# An Antibody Fv Against Ribosomal Protein bS16, Edit by Edit

The target is the small ribosomal subunit protein bS16 from bacteria.

Target sequence: MVKIKLRRMGKKKEPSFRLIVIDGRKQPKSSYIESLGYYNPRSEKENLSVDMERLEYWLRNGAQPTESVKNLINKLKSKEVTQ

Starting heavy and light chains, each numbered sequentially from its first residue: VH: QVQLQQSGAELVKPGASVKLSCKASGYSITRYYIYWVKQRPGQGLEWIGEIATRRETTNFNEKFKSKATLTVDKSSSTAYMQLSSLTSEDSAVYYCTRSYTLDYWGQGTLVTVSA VL: DIQMTQSPASLSVSVGETVTITCRASENIHKDLAWYQQKQGKSPQLLVYAADTLADGVPSRFSGSGSGTQYSLKINSLQSEDFGSYYCQHWYKDSMTFGGGTKLEIK

In silico complex, binder last:
Amino acid sequence: MVKIKLRRMGKKKEPSFRLIVIDGRKQPKSSYIESLGYYNPRSEKENLSVDMERLEYWLRNGAQPTESVKNLINKLKSKEVTQ
Amino acid sequence: QVQLQQSGAELVKPGASVKLSCKASGYSITRYYIYWVKQRPGQGLEWIGEIATRRETTNFNEKFKSKATLTVDKSSSTAYMQLSSLTSEDSAVYYCTRSYTLDYWGQGTLVTVSA
Amino acid sequence: DIQMTQSPASLSVSVGETVTITCRASENIHKDLAWYQQKQGKSPQLLVYAADTLADGVPSRFSGSGSGTQYSLKINSLQSEDFGSYYCQHWYKDSMTFGGGTKLEIK
Repeated sequence: MVKIKLRRMGKKKEPSFRLIVIDGRKQPKSSYIESLGYYNPRSEKENLSVDMERLEYWLRNGAQPTESVKNLINKLKSKEVTQ
Repeated sequence: QVQLQQSGAELVKPGASVKLSCKASGYSITRYYIYWVKQRPGQGLEWIGEIATRRETTNFNEKFKSKATLTVDKSSSTAYMQLSSLTSEDSAVYYCTRSYTLDYWGQGTLVTVSA
Repeated sequence: DIQMTQSPASLSVSVGETVTITCRASENIHKDLAWYQQKQGKSPQLLVYAADTLADGVPSRFSGSGSGTQYSLKINSLQSEDFGSYYCQHWYKDSMTFGGGTKLEIK
């Protein structure tokens, strides 16, 4: 089962995340299938960079997003509305 | 506010072609696929196809592969669907909608094919 | 292609009643199922995605459930604005399929 996850990369006070597609049957530390982008919640500039076309490709092909990824997608859509 | 604004109603003759437009505002059109859906009067919803707006690649319901052509003009933030060789079976409301969740829909364009 | 069988095709109910609409897939669709509401003369509106996740702004009287091949949309304490047509939708790989629809009419 293919999953879409946020992988933590940064330190406790400076969180940095990579949005990845990974084979859920493989070991948790294994390399990912594809990187879709990053999320740095504390940065005011370029804090979120996601290849939405590739994200959409994986979602429509049955990849399972984690709850944190679902929340990120909702945040992206909310940001569009408030702009 | 995200909005998909579709072109106005069309009255066309059998055998003709028509090009419907779907203008996106409130977001960058290249961030999400645009999907097209057909609804005949009093009938259900039928998927026609979609366009990956950044790459401009398309995928179609087999039933519509020879009927519909999908394009996008990034500079005007507008997606297009051309329907060719029209028959009475093509009389319907046509919707554009975005993203795999189909979270925003245009208001629909009525196409009437009449001799 | 995956077949989606939606039932009932129509239903006549009163305000305040509880309604359940079902959608059955010809094979396991792994909760990749959405529900839409279409009021007469209007475009469809998303209610539920991923089988059980309520879309933003949708009243809590709506809920989705199911897994495998069988899914349901439940409307508790029906309101007058809830009348219209309801569609399930599956999105799996290269295919998108809508159910046949359920017309919800006032009794």

Every structure and every verdict on binding below is computed from modelled interfaces, not measured in an experiment.

## Heavy-chain R55D, R98H and S99W

The first variant changes three heavy-chain residues of the starting design, which serves as the first incumbent, the best design so far. Arg55, in CDR-H2, forms a salt bridge with the target's Glu53 and a hydrogen bond to it through its own backbone. In CDR-H3, Arg98 forms a salt bridge with the target's Glu80, while Ser99 only grazes Glu56 and Lys77.

Here the three edits together are predicted to lower binding, and the incumbent stays. The variant's modelled pose is too uncertain to read new contacts from. Placing an acid at position 55, near the target's Glu53, probably invites repulsion, but the three edits can't be judged separately.

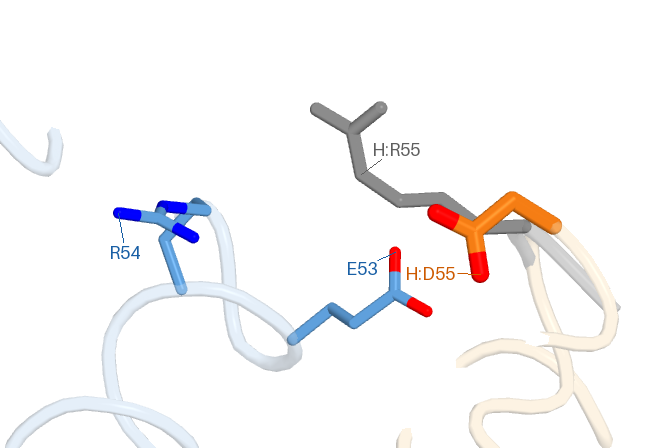
Heavy-chain R55D, with the old side chain in gray, the new one in orange and the target's Glu53 and Arg54 in blue. Throughout, dashed lines are the polar contacts of just the one model drawn; the discussion ignores those that don't recur across predictions.

## Heavy-chain Y33E

Tyr33 sits in CDR-H1, where its side chain lies against the target's Glu53 and Glu56. This edit replaces the aromatic ring with a carboxylate.

With Y33E, the binder is predicted to hold the target less firmly, so the incumbent keeps its tyrosine. No new contacts can be read reliably. The likely reason is charge: a negative side chain now faces two negative target residues.

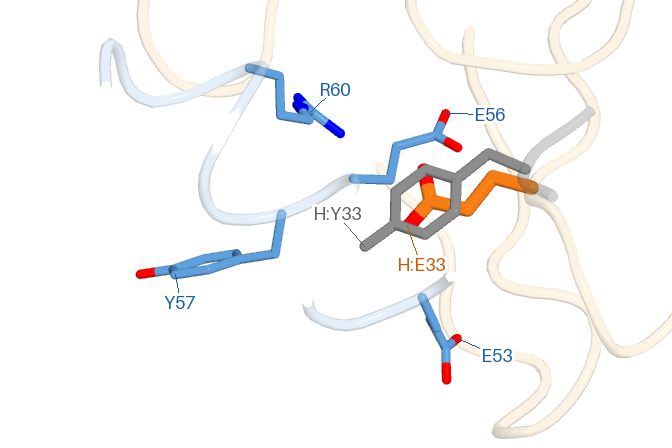
Heavy-chain Y33E beside the target's Glu53, Glu56, Tyr57 and Arg60.

## Heavy-chain R98N

Arg98 returns, this time edited alone. Asparagine is shorter and uncharged, so it cannot form the salt bridge that arginine makes with the target's Glu80.

R98N: about the same predicted binding. The incumbent is retained, and the new residue's contacts remain unclear. The near-tie suggests that this salt bridge, though sensible on paper, contributes little overall in the starting design.

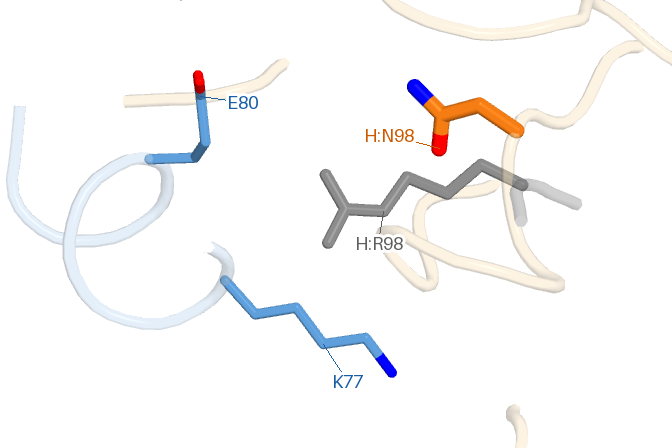
Heavy-chain R98N near the target's Lys77 and Glu80.

## Heavy-chain R31S

Arg31, in CDR-H1, rests against the target's Met52 and forms a salt bridge with Glu80. Serine is much smaller and carries no charge.

With R31S in place, predicted binding falls, and Arg31 stays in the incumbent. The model does not settle where the serine's contacts lie. A reasonable inference is that serine is too short and too neutral to replace both the contact with Met52 and the attraction to Glu80.

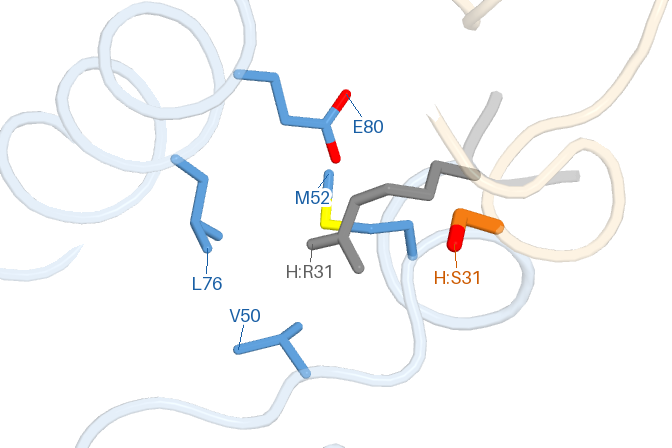
Heavy-chain R31S among the target's Val50, Met52, Leu76 and Glu80.

## Heavy-chain Y100D

Tyr100 is in CDR-H3. Its backbone hydrogen-bonds to the target's Glu56, and its side chain covers parts of Glu56 and Leu59. Aspartate removes the ring and adds a negative charge.

If the binder takes on Y100D, its engagement with the target will likely be impaired, so the edit is dropped. The new contacts are not dependable enough to describe. Aspartate probably suits this spot poorly because it gives Leu59 no greasy surface and brings a second acid close to Glu56.

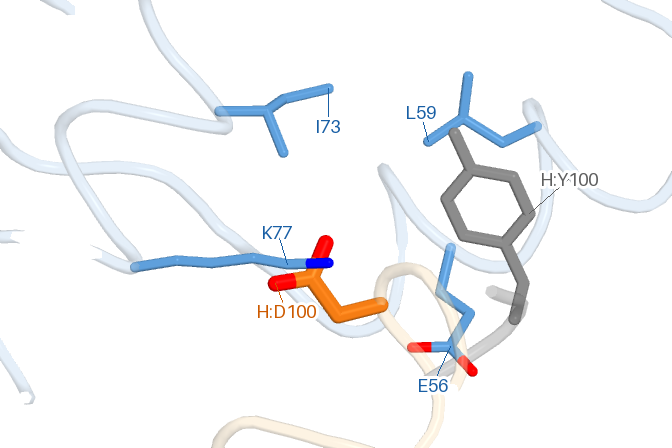
Heavy-chain Y100D beside the target's Glu56, Leu59, Ile73 and Lys77.

## Heavy-chain R54N

Arg54, in CDR-H2, forms salt bridges with two target acids, Asp51 and Glu53. Asparagine keeps some polarity but loses the positive charge.

Here R54N is predicted to lower binding, and the incumbent is unchanged. The asparagine's own contacts cannot be assigned with confidence. The drop is consistent with losing a positive charge that faces two acids.

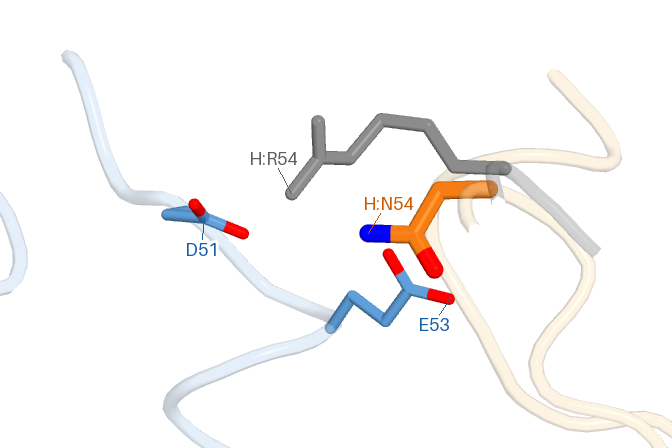
Heavy-chain R54N near the target's Asp51 and Glu53.

## Heavy-chain Y33F

Position 33 is tried again with a much gentler edit. Phenylalanine keeps the aromatic ring of Tyr33, which lies against the target's Glu53 and Glu56, and removes only the hydroxyl group.

With Y33F, the binder is predicted to hold the target much more firmly. The edit is carried forward, and this variant becomes the incumbent. Phe33 still covers Glu53 and Glu56, and its backbone gains a hydrogen bond to Glu56. Nearby, Arg31 gives up its salt bridge with Glu80 and instead hydrogen-bonds to the backbone of the target's Leu76. One plausible reason is that the tyrosine's hydroxyl had no hydrogen bond to the target, so burying it brought a cost without a clear return.

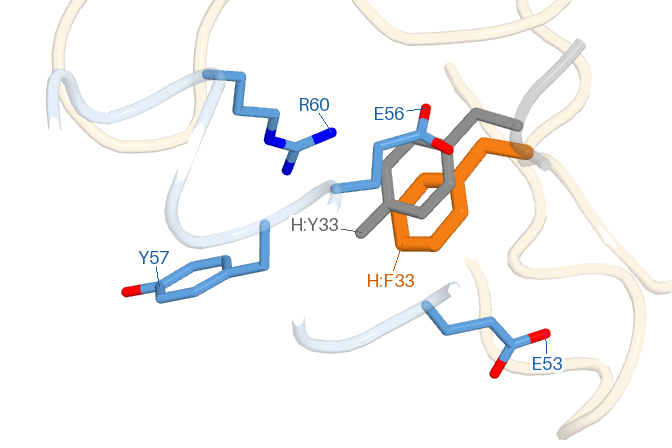
Heavy-chain Y33F beside the target's Glu53, Glu56, Tyr57 and Arg60.

## Heavy-chain R54K

In the new incumbent, Arg54 has a salt bridge with the target's Asp51, contact with Glu53 and a backbone hydrogen bond to Glu53. Lysine keeps the positive charge on a different side chain.

R54K: a better binder, by prediction. It joins Y33F in the incumbent. Lys54 keeps the backbone hydrogen bond and the contact with Glu53 but loses the salt bridge with Asp51, and Tyr35 no longer rests on Glu56. These contacts do not explain the gain. What can be said is that lysine preserves the positive charge that asparagine gave up.

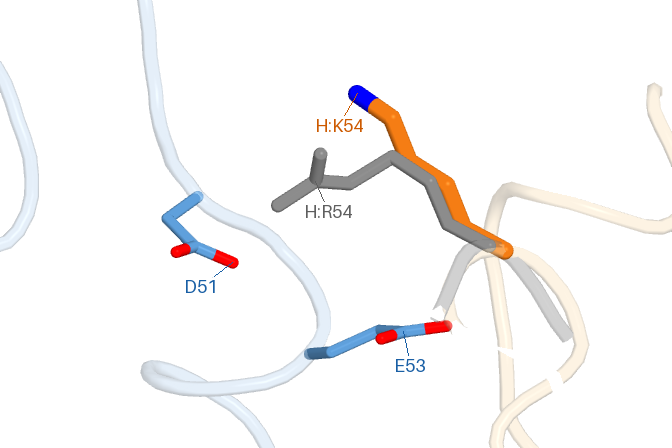
Heavy-chain R54K near the target's Asp51 and Glu53.

## Heavy-chain Y35I

Tyr35, in CDR-H1, hydrogen-bonds to the target's Glu56 and Arg60. Isoleucine is greasy and has no side-chain group that can hydrogen-bond.

With Y35I in place, predicted binding falls, and the incumbent keeps Tyr35. Ile35 makes no lasting contact with the target. Lys54 and Asp103 gain salt bridges with Asp51 and Lys77, but Arg31 loses its bond to Leu76, Phe33 loses its backbone bond to Glu56, and Tyr100 moves off Arg60. The simplest inference is that this polar spot needs a side chain able to hydrogen-bond.

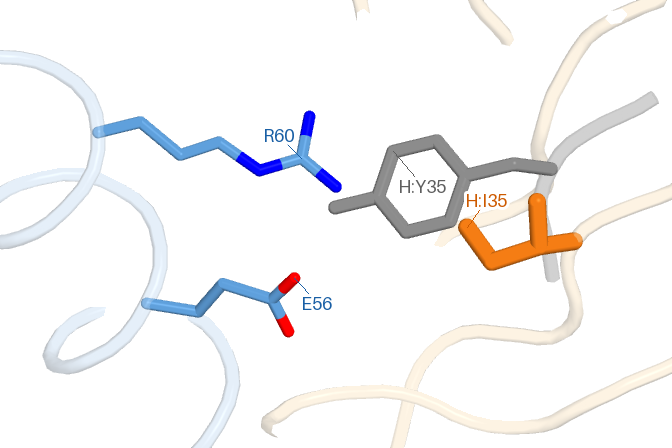
Heavy-chain Y35I beside the target's Glu56 and Arg60.

## Heavy-chain R55H, R98Y and Y100I

This variant changes three contact residues. Arg55 forms salt bridges with the target's Asp51 and Glu53, Arg98 forms one with Glu80, and Tyr100 covers Glu56, Leu59 and Arg60 while its backbone bonds to Glu56.

If the binder takes on R55H, R98Y and Y100I together, its engagement with the target will likely be severely impaired. The incumbent stands, and the new contacts are unresolved. As a set, the edits remove positive charge facing acids and an aromatic ring, which may explain the large drop, though not how much each edit contributes.

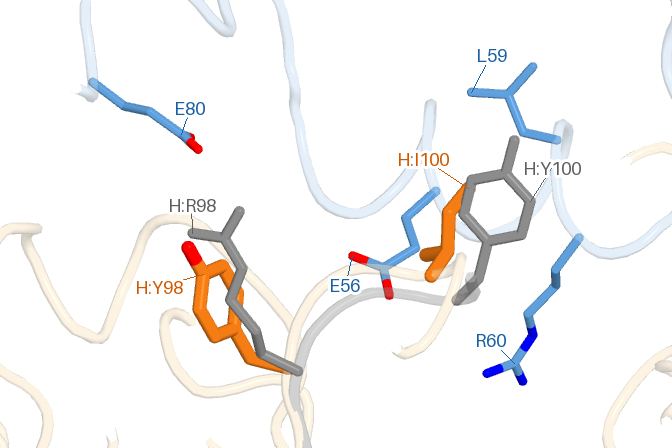
Heavy-chain Y100I and R98Y near the target's Glu56, Leu59, Arg60 and Glu80.

## Heavy-chain R31H, R98K and Y100W

The next set makes milder substitutions. Arg31 touches the target's Met52 and hydrogen-bonds to the backbone of Leu76, Arg98 has its salt bridge with Glu80, and Tyr100 covers Glu56, Leu59 and Arg60.

Here the trio is predicted to lower binding, and none of it is kept. Trp100 reproduces all of the tyrosine's contacts, including the backbone bond to Glu56. His31 bonds to Glu80 but loses Met52 and Leu76, while Lys98 finds no stable partner. Phe33 gains contact with Arg60. The lost contacts of Arg31 may matter, but the set does not isolate them.

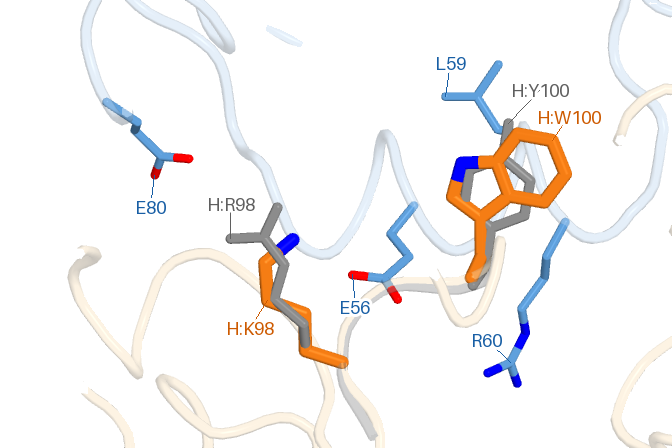
Heavy-chain Y100W and R98K beside the target's Glu56, Leu59, Arg60 and Glu80.

## Heavy-chain G26A, R55W and Y100S

Gly26, in CDR-H1, only skims the target's Glu80. Arg55 and Tyr100 do far more, the first pairing with Asp51 and Glu53, the second covering Glu56, Leu59 and Arg60. This variant changes all three.

With G26A, R55W and Y100S, the binder is predicted to hold the target far less firmly, so the incumbent remains. The model leaves the new contacts undefined. Tryptophan cannot supply arginine's charge, and serine cannot supply tyrosine's broad surface; either loss, or both, could underlie the result.

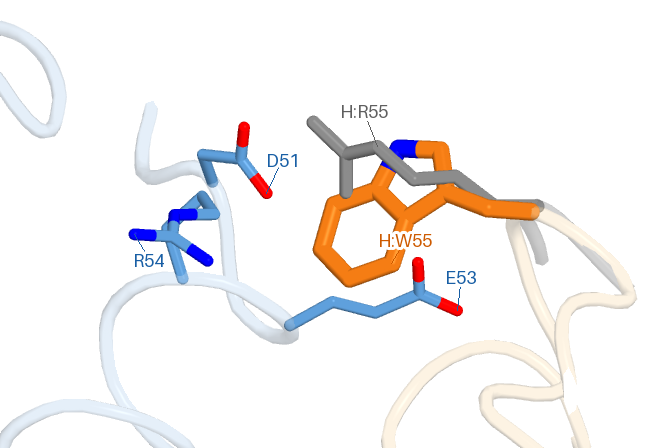
Heavy-chain R55W near the target's Asp51, Glu53 and Arg54.

## Light-chain D32N

Asp32, in CDR-L1, hydrogen-bonds to the backbone of the target's Gly62. Asparagine is almost the same size but neutral.

D32N: a worse binder, by prediction, and the incumbent keeps its aspartate. Asn32 loses the bond to Gly62 and only brushes Gln64. Light-chain Asp94 also loses its salt bridge with Arg60, and Phe33 loses its backbone bond to Glu56, although Arg31 regains its salt bridge with Glu80. The lost hydrogen bond is the most direct explanation, but the changes elsewhere may contribute.

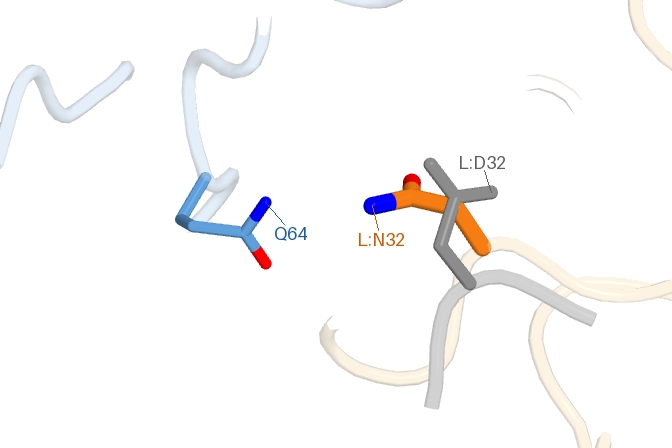
Light-chain D32N beside the target's Gln64.

## Heavy-chain E50G

Glu50, in CDR-H2, forms a salt bridge with the target's Arg60. Glycine has no side chain with which to replace it.

With E50G in place, predicted binding falls, and Glu50 is retained. The binder shifts on the target, and Gly50 makes no durable contact. New bonds appear from Ser99 to Glu56, Asp103 to Lys77 and light-chain Tyr49 to Asn74, while Arg31 loses Leu76. These gains apparently do not make up for leaving Arg60 without its acidic partner at this position.

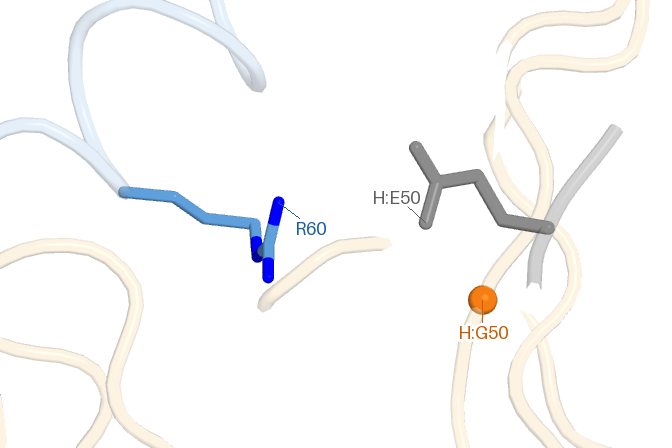
Heavy-chain E50G near the target's Arg60.

## Light-chain D94Y

Asp94, in CDR-L3, also forms a salt bridge with the target's Arg60. Tyrosine replaces that charge with a large aromatic ring.

If the binder takes on D94Y, its engagement with the target will likely be preserved at about the same level, so the incumbent is not replaced. Tyr94 covers Arg60 and Asn61 and forms a backbone-to-backbone hydrogen bond with Arg60. Several heavy-chain contacts are also exchanged. The new contact with Arg60 may roughly offset the lost charge pair.

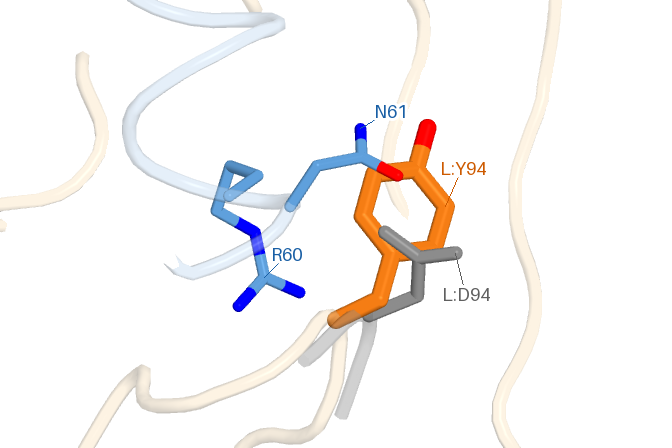
Light-chain D94Y beside the target's Arg60 and Asn61.

## Light-chain W91E

Trp91, in CDR-L3, lays its broad aromatic side chain against the target's Arg60. Glutamate could in principle attract that arginine by charge.

Here W91E is predicted to lower binding sharply, and the tryptophan stays. The glutamate's contacts cannot be trusted. The result suggests that opposite charge alone does not replace the wide aromatic surface at this position.

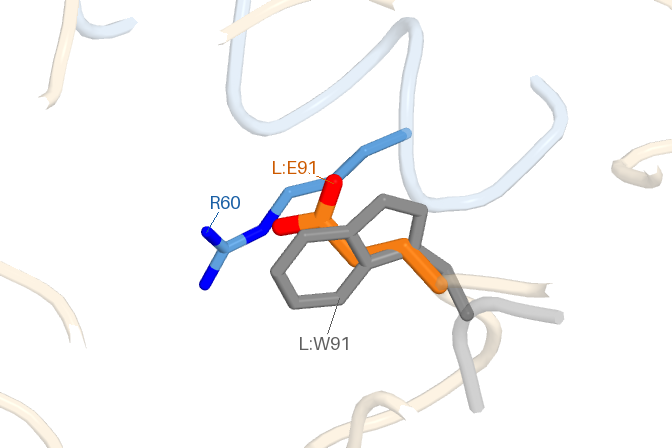
Light-chain W91E near the target's Arg60.

## Heavy-chain S28T with light-chain D32N and D94G

This variant combines two light-chain positions already seen with one new heavy-chain edit. Ser28, in CDR-H1, has no steady contact with the target. Asp32 hydrogen-bonds to the backbone of Gly62, and Asp94 forms a salt bridge with Arg60.

With S28T, D32N and D94G, the binder is predicted to hold the target more firmly, and all three edits enter the incumbent. Thr28 still touches nothing steadily. Asn32 now rests on Gly62 and hydrogen-bonds to Gln64, while Gly94 bonds to Arg60 through its backbone. Light-chain His30 also reaches Met1. Because D32N alone is predicted to weaken binding, the benefit seems to depend on the combination, but no variant shows which partner matters.

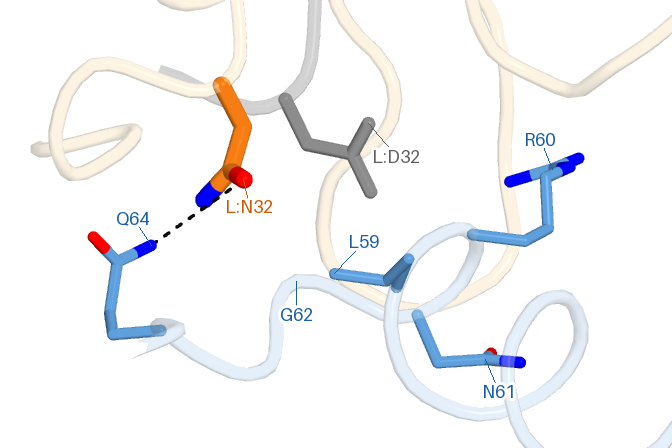
Light-chain D32N among the target's Leu59, Arg60, Asn61, Gly62 and Gln64.

## The Overall Best Design

The last incumbent is the overall best. It carries heavy-chain S28T, Y33F and R54K and light-chain D32N and D94G, and is predicted to bind far better than the starting design.

Final heavy and light chains: VH: QVQLQQSGAELVKPGASVKLSCKASGYTITRYFIYWVKQRPGQGLEWIGEIATKRETTNFNEKFKSKATLTVDKSSSTAYMQLSSLTSEDSAVYYCTRSYTLDYWGQGTLVTVSA VL: DIQMTQSPASLSVSVGETVTITCRASENIHKNLAWYQQKQGKSPQLLVYAADTLADGVPSRFSGSGSGTQYSLKINSLQSEDFGSYYCQHWYKGSMTFGGGTKLEIK

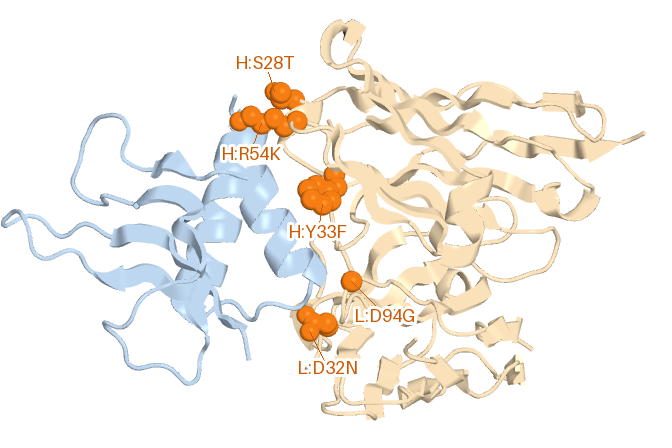
The whole final complex, with the target in pale blue, the binder in pale orange and the side chains that differ from the start as orange spheres.

## What bS16 Wants from a Binder

The predictions favor a binder that matches a largely acidic surface while treating Arg60 as a separate, basic anchor point. On the heavy chain, position 33 prefers an aromatic ring without a hydroxyl: phenylalanine gives the largest gain, and glutamate fails beside Glu53 and Glu56. Position 54 favors a positive charge near Asp51 and Glu53, with lysine ahead of arginine and asparagine behind it. Arginine at 31 is also worth keeping, since serine alone is predicted to weaken binding.

Arg55 pairs with the same acids as position 54, and every set that replaces it loses, but it is never tested alone. Arg98 looks more tolerant, because asparagine alone leaves predicted binding about level. Tyr100 should keep its broad surface: aspartate alone is unfavorable, while tryptophan preserves the contacts but appears only in a losing set. Tyr35 is best left able to hydrogen-bond.

Around Arg60, the predictions favor an acid at heavy-chain position 50 and a broad aromatic at light-chain position 91. Light-chain position 94 is more flexible, accepting tyrosine at no clear cost and glycine within a winning set. Asparagine at light-chain position 32 depends on its context, so it should be tested with its partners rather than assumed to help alone.

Above all, the predictions advise against placing acids beside Glu53 and Glu56, removing positive charge near Asp51 and Glu53, or trading away the aromatic surface that covers Arg60.